The target is a DUF779 domain-containing protein from Microbacterium esteraromaticum, and the binder is a nanobody, numbered sequentially along its chain. Every structure and binding outcome here is computed, not measured.

Target sequence: MPAQQRPVGTRLTRTERQLMELLCSGTDAQSAIAREQLMQAQWGGYPHAECECFLLTFAGRAGLAPIDHDGGPFAMVEVSAHSETLGFIELWVVDGYLHSVDYMPFGDDHVQIPTRETHELTFAGRG

Starting design: QVQLQESGGGLVQAGGSLRLSCAASGRTEGITSYGWFRQAPGTEREFVAAIVLFFDKTYYADSVKGRFTISIDKAKNTVYLQMNSLKPEDTAVYYCAARVSPALSEPHTYWGQGTQVTVSS

In silico complex, binder last:
């Protein structure tokens, strides 16, 4: 079972925010825009019952520049343990705005999204 | 909706080779990665190989590294698993999986029906 549900529009948890900071850690201009959006991003819900993948939402978008990105995940984080890659966490941008974080495990067994407390998380790149 | 159809399984002697195919159809333009998984009776399904299309990068379980190769023909939306130097412990049902760009209310992972690989000693 995923973590207990919160109302949509609440703050990201510490763990969710740390993951977003890593996903937005690229040195390019679009990652800088993403970091500005992240300052205003709110928790948008869990779209799937079987994982803690989560949506991002905004109370308003005034003053936020859109991210110029198309054609796949905006950024990815590699998940590993004991030097073995276990999967990837993807950050998606839709219509110029941070949209969702999705865990793509290679195995079947995940309820919780990986964290730096449980796994090695390494920025894998910007698209 | 994405549909995956595996083929190429069969019986082969130890040391032999097989090539599995996985044809993807339907709304395939959103696929971000493909993977191969396998399951032997009485065990949990295990990761074999993946190709992450965004980075054009391949990943392998330690047990198959150096023997198996994942590849893709993007024009045909078909993923392959070349399996060389096969061992009896590679015997399993092999499943293809595709990871799809998020649609908020839809599954992110689609699975094929599986194809049996049997490696005799």
């Amino acid at each position: 079972m995923p973590a207990q549900q919160r109302p949509v529009g609440t703050r990201l948890t510490r763990t969710e925010r740390q993951l977003m900071e890593l996903l937005c850690s690229g040195t390019d201009a679009q990652s800088a825009i993403a970091r500005e959006q992240l300052m205003q991003a709110q928790w948008g819900g869990y779209p799937h019952a079987e994982c803690e993948c989560f949506l991002l939402t905004f109370a308003g978008r005034a003053g936020l520049a859109p991210i110029d990105h198309d054609g796949g995940p905006f950024a990815m984080v590699e998940v590993s343990a004991h030097s073995e890659t276990l999967g990837f966490i993807e950050l998606w941008v839709v219509d110029g705005y941070l949209h969702s974080v999705d865990y793509m495990p290679f195995g079947d067994d995940h309820v919780q999204i990986p964290t730096r407390e449980t796994h090695e998380l390494t920025f894998a790149g910007r698209g | 909706q994405v549909q995956l159809q595996e083929s190429g399984g069969g019986l082969v002697q130890a040391g032999g080779s097989l090539r599995l195919s996985c044809a993807a159809s339907g709304r395939t333009e959103g696929i971000t990665s493909y993977g191969w998984f396998r399951q032997a009776p009485g065990t949990e399904r295990e990761f074999v190989a993946a190709i992450v299309l965004f980075f054009d990068k391949t990943y392998y379980a330690d047990s198959v590294k150096g023997r198996f190769t994942i590849s893709i023909d993007k024009a045909k939306n078909t993923v392959y698993l070349q399996m060389n130097s096969l061992k009896p412990e590679d015997t399993a049902v092999y499943y293809c999986a595709a990871r799809v760009s998020p649609a908020l209310s839809e599954p992110h992972t689609y699975w094929g029906q599986g194809t049996q690989v049997t490696v005799s000693s």

The binder's CDR2 lays Val52, Phe54 and Phe55 around the target's Met76, while its Phe37, Phe47, Ala50 and Tyr59 gather around the target's Phe106. Thr32 in CDR1 and Ser101 in CDR3 rest on the target's Trp92, and the binder's His108 hydrogen-bonds to the target's His48. Each trial makes replacements in the template, the best design so far.

Are S101G and H108R worth making in the binder?

Result: Probably, yes. A gain in binding is predicted, and both enter the template. In CDR3, Gly101 only grazes the target's Trp92, where serine packed. Arg108 stays against the target's His48 but hydrogen-bonds to the Tyr103 backbone instead. Glycine may let the loop settle while arginine reaches farther, though this trial cannot divide the credit.

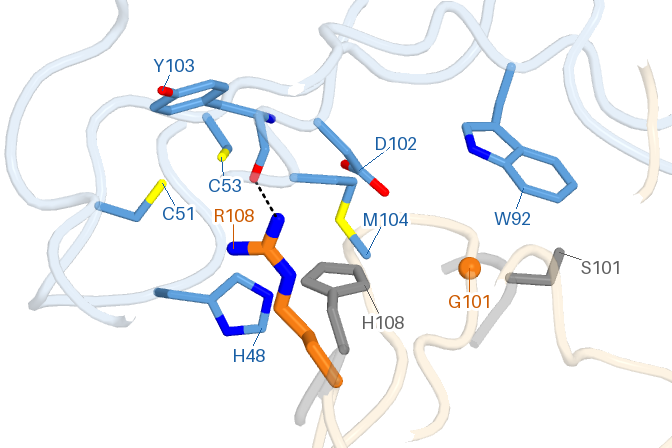
S101G and H108R near the target's His48, Trp92 and Tyr103, with old side chains gray, new ones orange and target residues blue. These views use one predicted model apiece and draw its polar contacts as dashes; the text counts only contacts that most of the models share.

Does the G101R, R108K variant bind more or less avidly than the template?

Result: Less avidly, by prediction. Arg101 packs on the target's Trp92 and forms a salt bridge with its Asp102, but Lys108 finds no lasting contact. The pose shifts, and the binder's Pro102 leaves the target's Trp92 and His99. The new charge pair apparently cannot repay these losses.

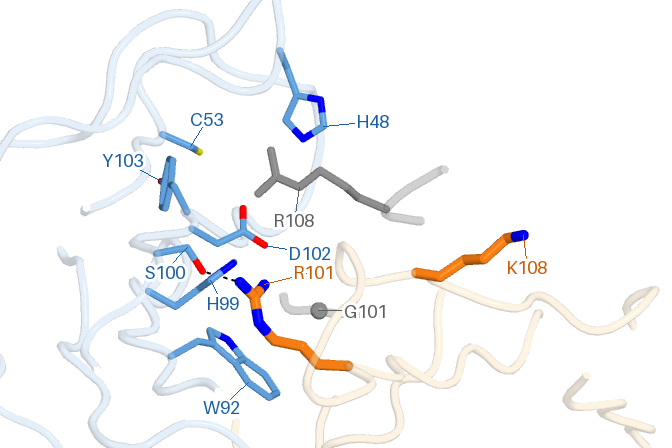
G101R and R108K near the target's His48, Trp92 and Asp102.

Is the A103R, R108I version a better binder than the template?

Result: No, it is predicted to be poorer. In CDR3, Ala103 used its backbone to hydrogen-bond with the target's His48 and Asp102, whereas Arg103 merely leans on His48. Ile108, lacking a polar tip, loses arginine's bond to the target's Tyr103 and just brushes Met104. Either loss could be responsible.

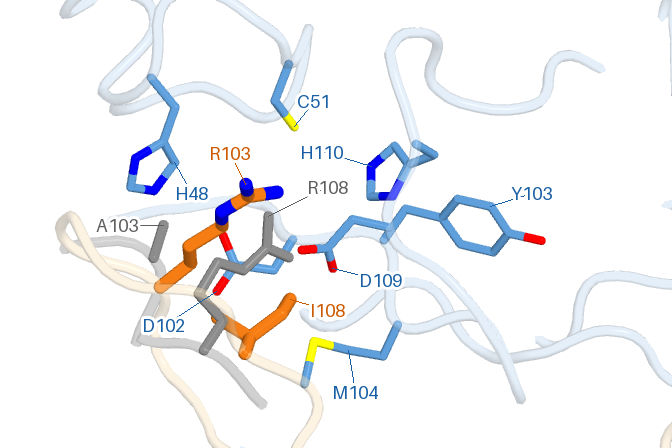
A103R and R108I near the target's His48, Asp102, Tyr103 and Met104.

If the binder carries A103I alone, does its binding get stronger?

Result: No, predicted binding stays about the same, and the template keeps alanine. Ile103 retains the backbone bond to the target's His48 and adds packing on Pro47, Cys53 and Ser100, but loses the bond to Asp102. There seems to be room for a branched hydrocarbon, without net benefit.

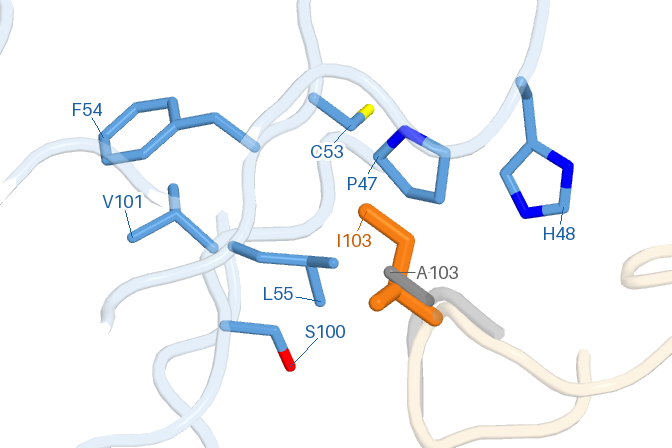
A103I near the target's Pro47, His48, Cys53 and Ser100.

With F55S and R108I, what becomes of the binder's grip?

Result: Its modelled grip loosens. Phe55 covered the target's Met76, Gly125 and Arg126, and the small, polar serine holds none of them, although the binder's Phe54 takes up those contacts. Ile108 packs on the target's Met104 but gives up His48 and Tyr103. Both replacements may contribute.

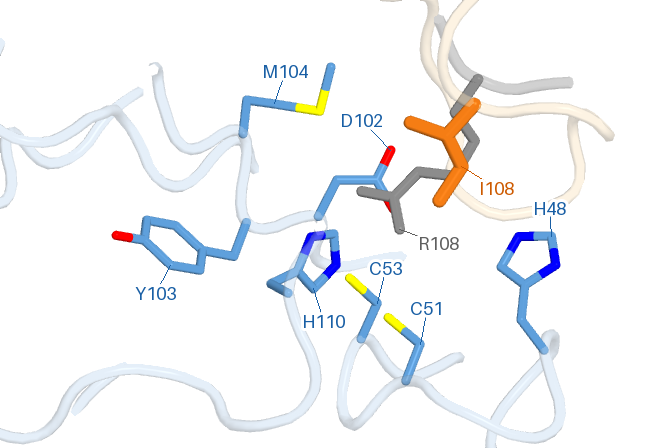
R108I near the target's His48, Tyr103 and Met104.

What happens to affinity when F55L and P102K are introduced?

Result: Predicted affinity falls. Leu55 still packs around the target's Met76, but Lys102 in CDR3 loses proline's seat on the target's Trp92 and His99. The binder's Ala103 also loses its backbone hydrogen bonds. A flexible lysine may unsettle the loop, though its effect is not isolated.

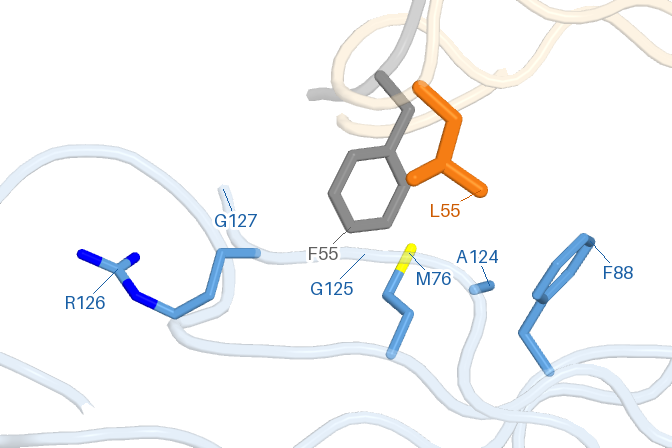
F55L near the target's Met76, Phe88, Ala124 and Gly125.

Is P102L worth making?

Result: Not for binding; little change is expected, and proline stays. Leu102 trades the target's Trp92 and His99 for Pro47, Ser100 and Asp102, bonding to the last through its own backbone. One nonpolar seat seems about as good as the other.

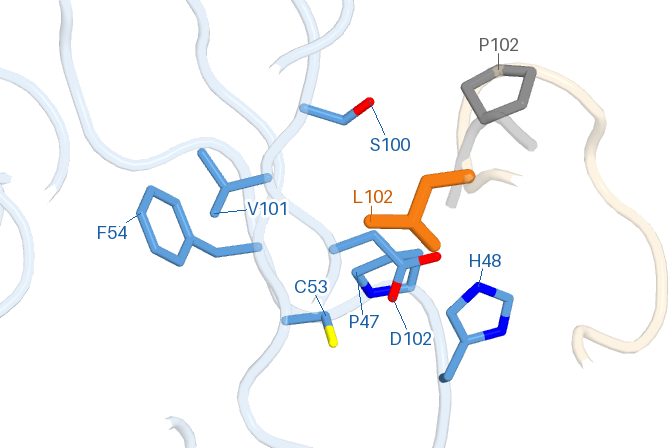
P102L near the target's Pro47, Ser100 and Asp102.

Does the Y59N variant bind more or less avidly than the template?

Result: Less avidly, in the prediction. Tyr59 in CDR2 spans the target's Thr85, Phe88 and Phe106, while the shorter asparagine reaches only Thr85. Losing a ring against these aromatic residues is the likely cost.

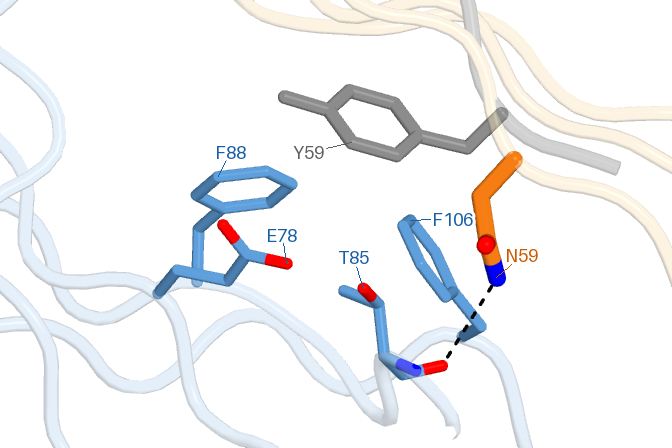
Y59N near the target's Thr85, Phe88 and Phe106.

Is a version with both Y59N and R99W a better binder than the template?

Result: No, they are predicted to be on par, so neither replacement is kept. Asn59 now touches only the target's Phe106. In CDR3, Trp99 preserves arginine's packing on the target's Met104 and its bond to the Pro105 backbone, and adds packing on Phe106. Since Y59N alone fares worse, tryptophan probably compensates by restoring aromatic contact.

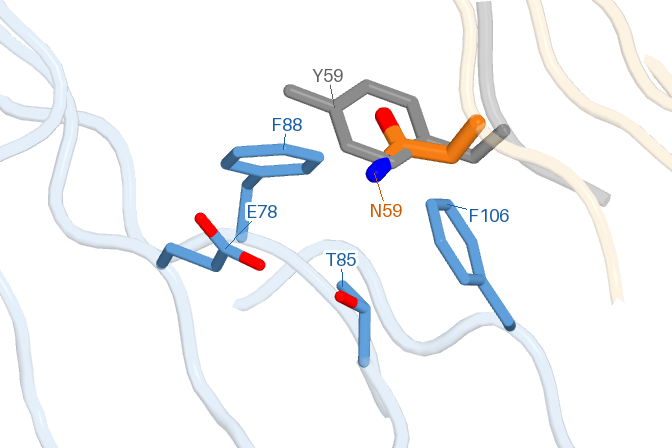
Y59N near the target's Thr85, Phe88 and Phe106.

If the binder carries F55H, does its binding get stronger?

Result: Yes, it is predicted to strengthen, and His55 joins the template. Histidine abandons the target's Met76, Gly125 and Arg126 and only skims Phe88, so its own contacts do not explain the gain. Adjustments elsewhere may help: the binder's Thr32, Val52 and Phe54 newly pack on the target's Glu90, Phe106 and Ala75, respectively.

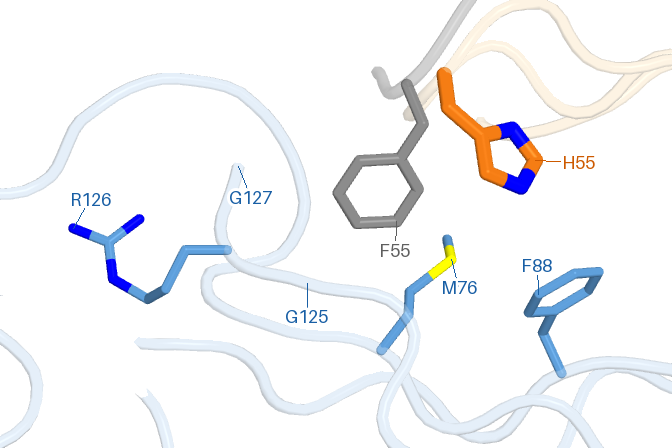
F55H near the target's Met76, Phe88, Gly125 and Arg126.

With V52A and H55F, what becomes of the binder's grip?

Result: Its modelled grip tightens greatly, and both are carried forward. Ala52 keeps valine's contacts with the target's Met76 and Phe88 but releases Phe106. The restored Phe55 now lies across the target's Pro73, Ala75, Met76, Glu90 and Gly125 through Gly127, and the binder's Lys57 gains a salt bridge with the target's Glu78. Only V52A separates this design from the earlier Phe55 template, so trimming valine probably lets the ring seat more fully.

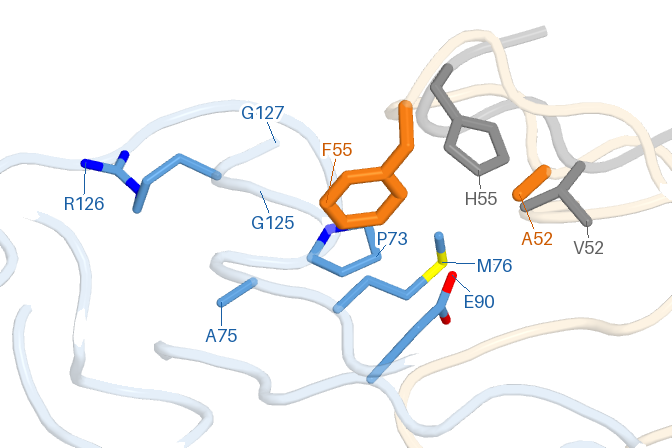
V52A and H55F near the target's Pro73, Met76, Glu90 and Arg126.

What happens to affinity when E29F and S105T are introduced?

Result: Predicted affinity holds steady, and the template is unchanged. Position 29 in CDR1 makes no stable contact with either side chain, and position 105 in CDR3 only brushes the target's His48 either way. Both seem too peripheral to matter much.

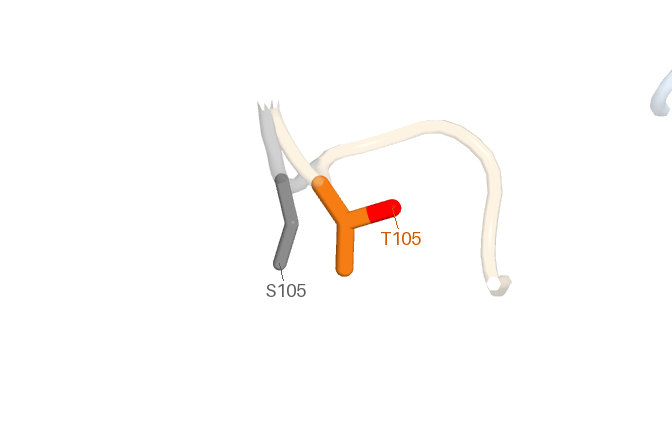
S105T, with no target residue close enough to be drawn.

Is G101S worth making?

Result: Probably not; binding is predicted to fall. Serine packs on the target's Trp92 again, but the binder's Pro102 loses the target's His99, and its Leu104 loses the target's Leu55. This isolated reversal suggests that glycine helps by letting nearby CDR3 residues settle.

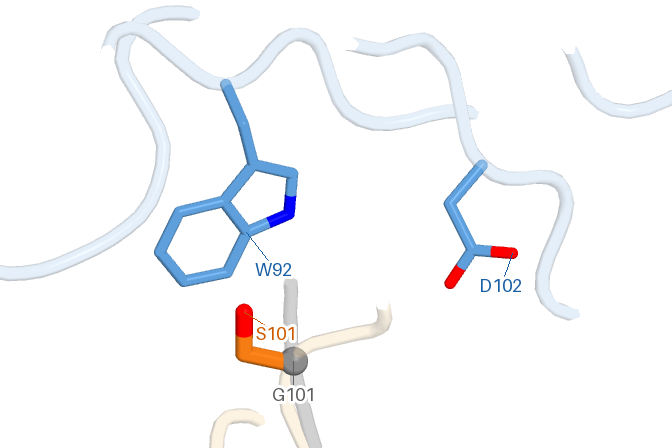
G101S near the target's Trp92 and Asp102.

Does the F55Y, Y59N variant bind more or less avidly than the template?

Result: Far less avidly, by prediction. Tyr55 hydrogen-bonds to the target's Ala124 backbone and keeps Met76, but leaves most of phenylalanine's patch, perhaps because the hydroxyl does not fit there. Asn59 bonds to the target's Thr85 backbone but loses tyrosine's hydrogen bond to Glu78 and its packing on Phe88. The new bonds seem poor payment for the lost packing.

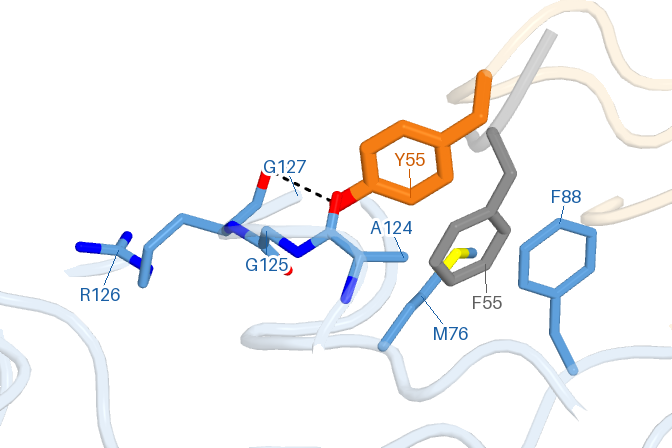
F55Y near the target's Met76, Phe88 and Ala124, with the old binder laid onto the new pose.

Is the F54L, G101F version a better binder than the template?

Result: No, it is predicted to be far poorer. In the template, Phe54 lies against the target's Gly71, Gly72 and Pro73, and Gly101 sits just off its Trp92. The variant cannot be placed reliably, so there are no new contacts to read. Losing the flat ring, crowding CDR3, or both could be the cause.

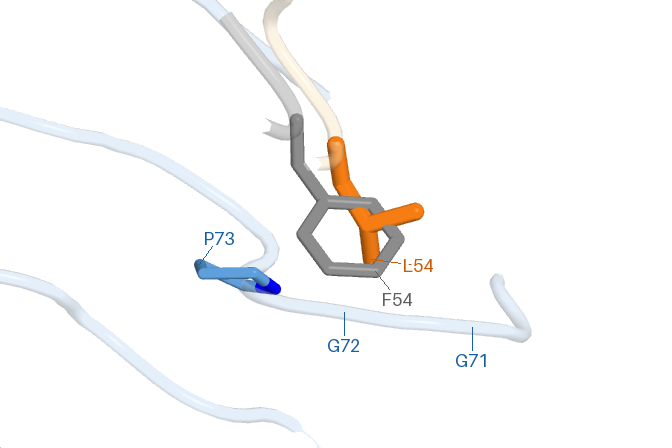
F54L near the target's Gly71, Gly72 and Pro73.

The best design overall carries V52A, S101G and H108R, and is predicted to bind far better than the start, with a confidently modelled interface.

Final design: QVQLQESGGGLVQAGGSLRLSCAASGRTEGITSYGWFRQAPGTEREFVAAIALFFDKTYYADSVKGRFTISIDKAKNTVYLQMNSLKPEDTAVYYCAARVGPALSEPRTYWGQGTQVTVSS

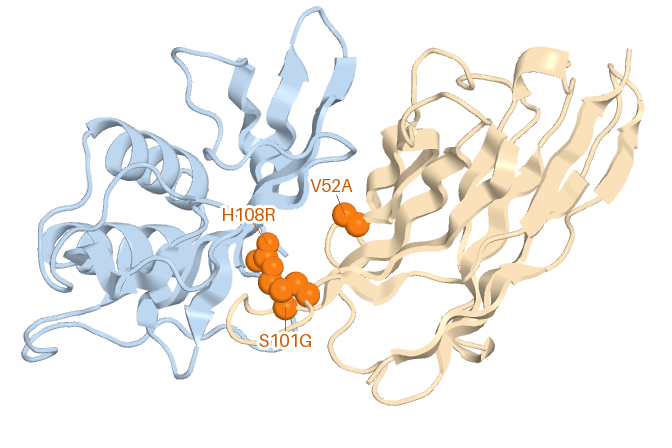
The whole final complex, with the target pale blue, the binder pale orange and side chains that differ from the start as orange spheres.

What does this target want from a binder? The predictions favor flat rings in CDR2, with room to settle: Phe55 over the target's Met76 and Gly125 through Gly127, a small Ala52 nearby, and Phe54 on the target's Gly71 through Pro73. They favor the binder's Tyr59 across the target's Phe88 and Phe106, with Lys57 pairing with the target's Glu78.

In CDR3, they favor glycine at 101, nonpolar residues at 102 and 103, and Arg108, which in the final design packs on the target's His48 and forms a salt bridge with its Asp102. They weigh against shrinking Tyr59 on its own and against adding a side chain at 101. Designs that replace Arg108, put a positive charge at 102 or 103, or put serine, leucine or tyrosine at 55 also fare worse, although those replacements are only seen in pairs.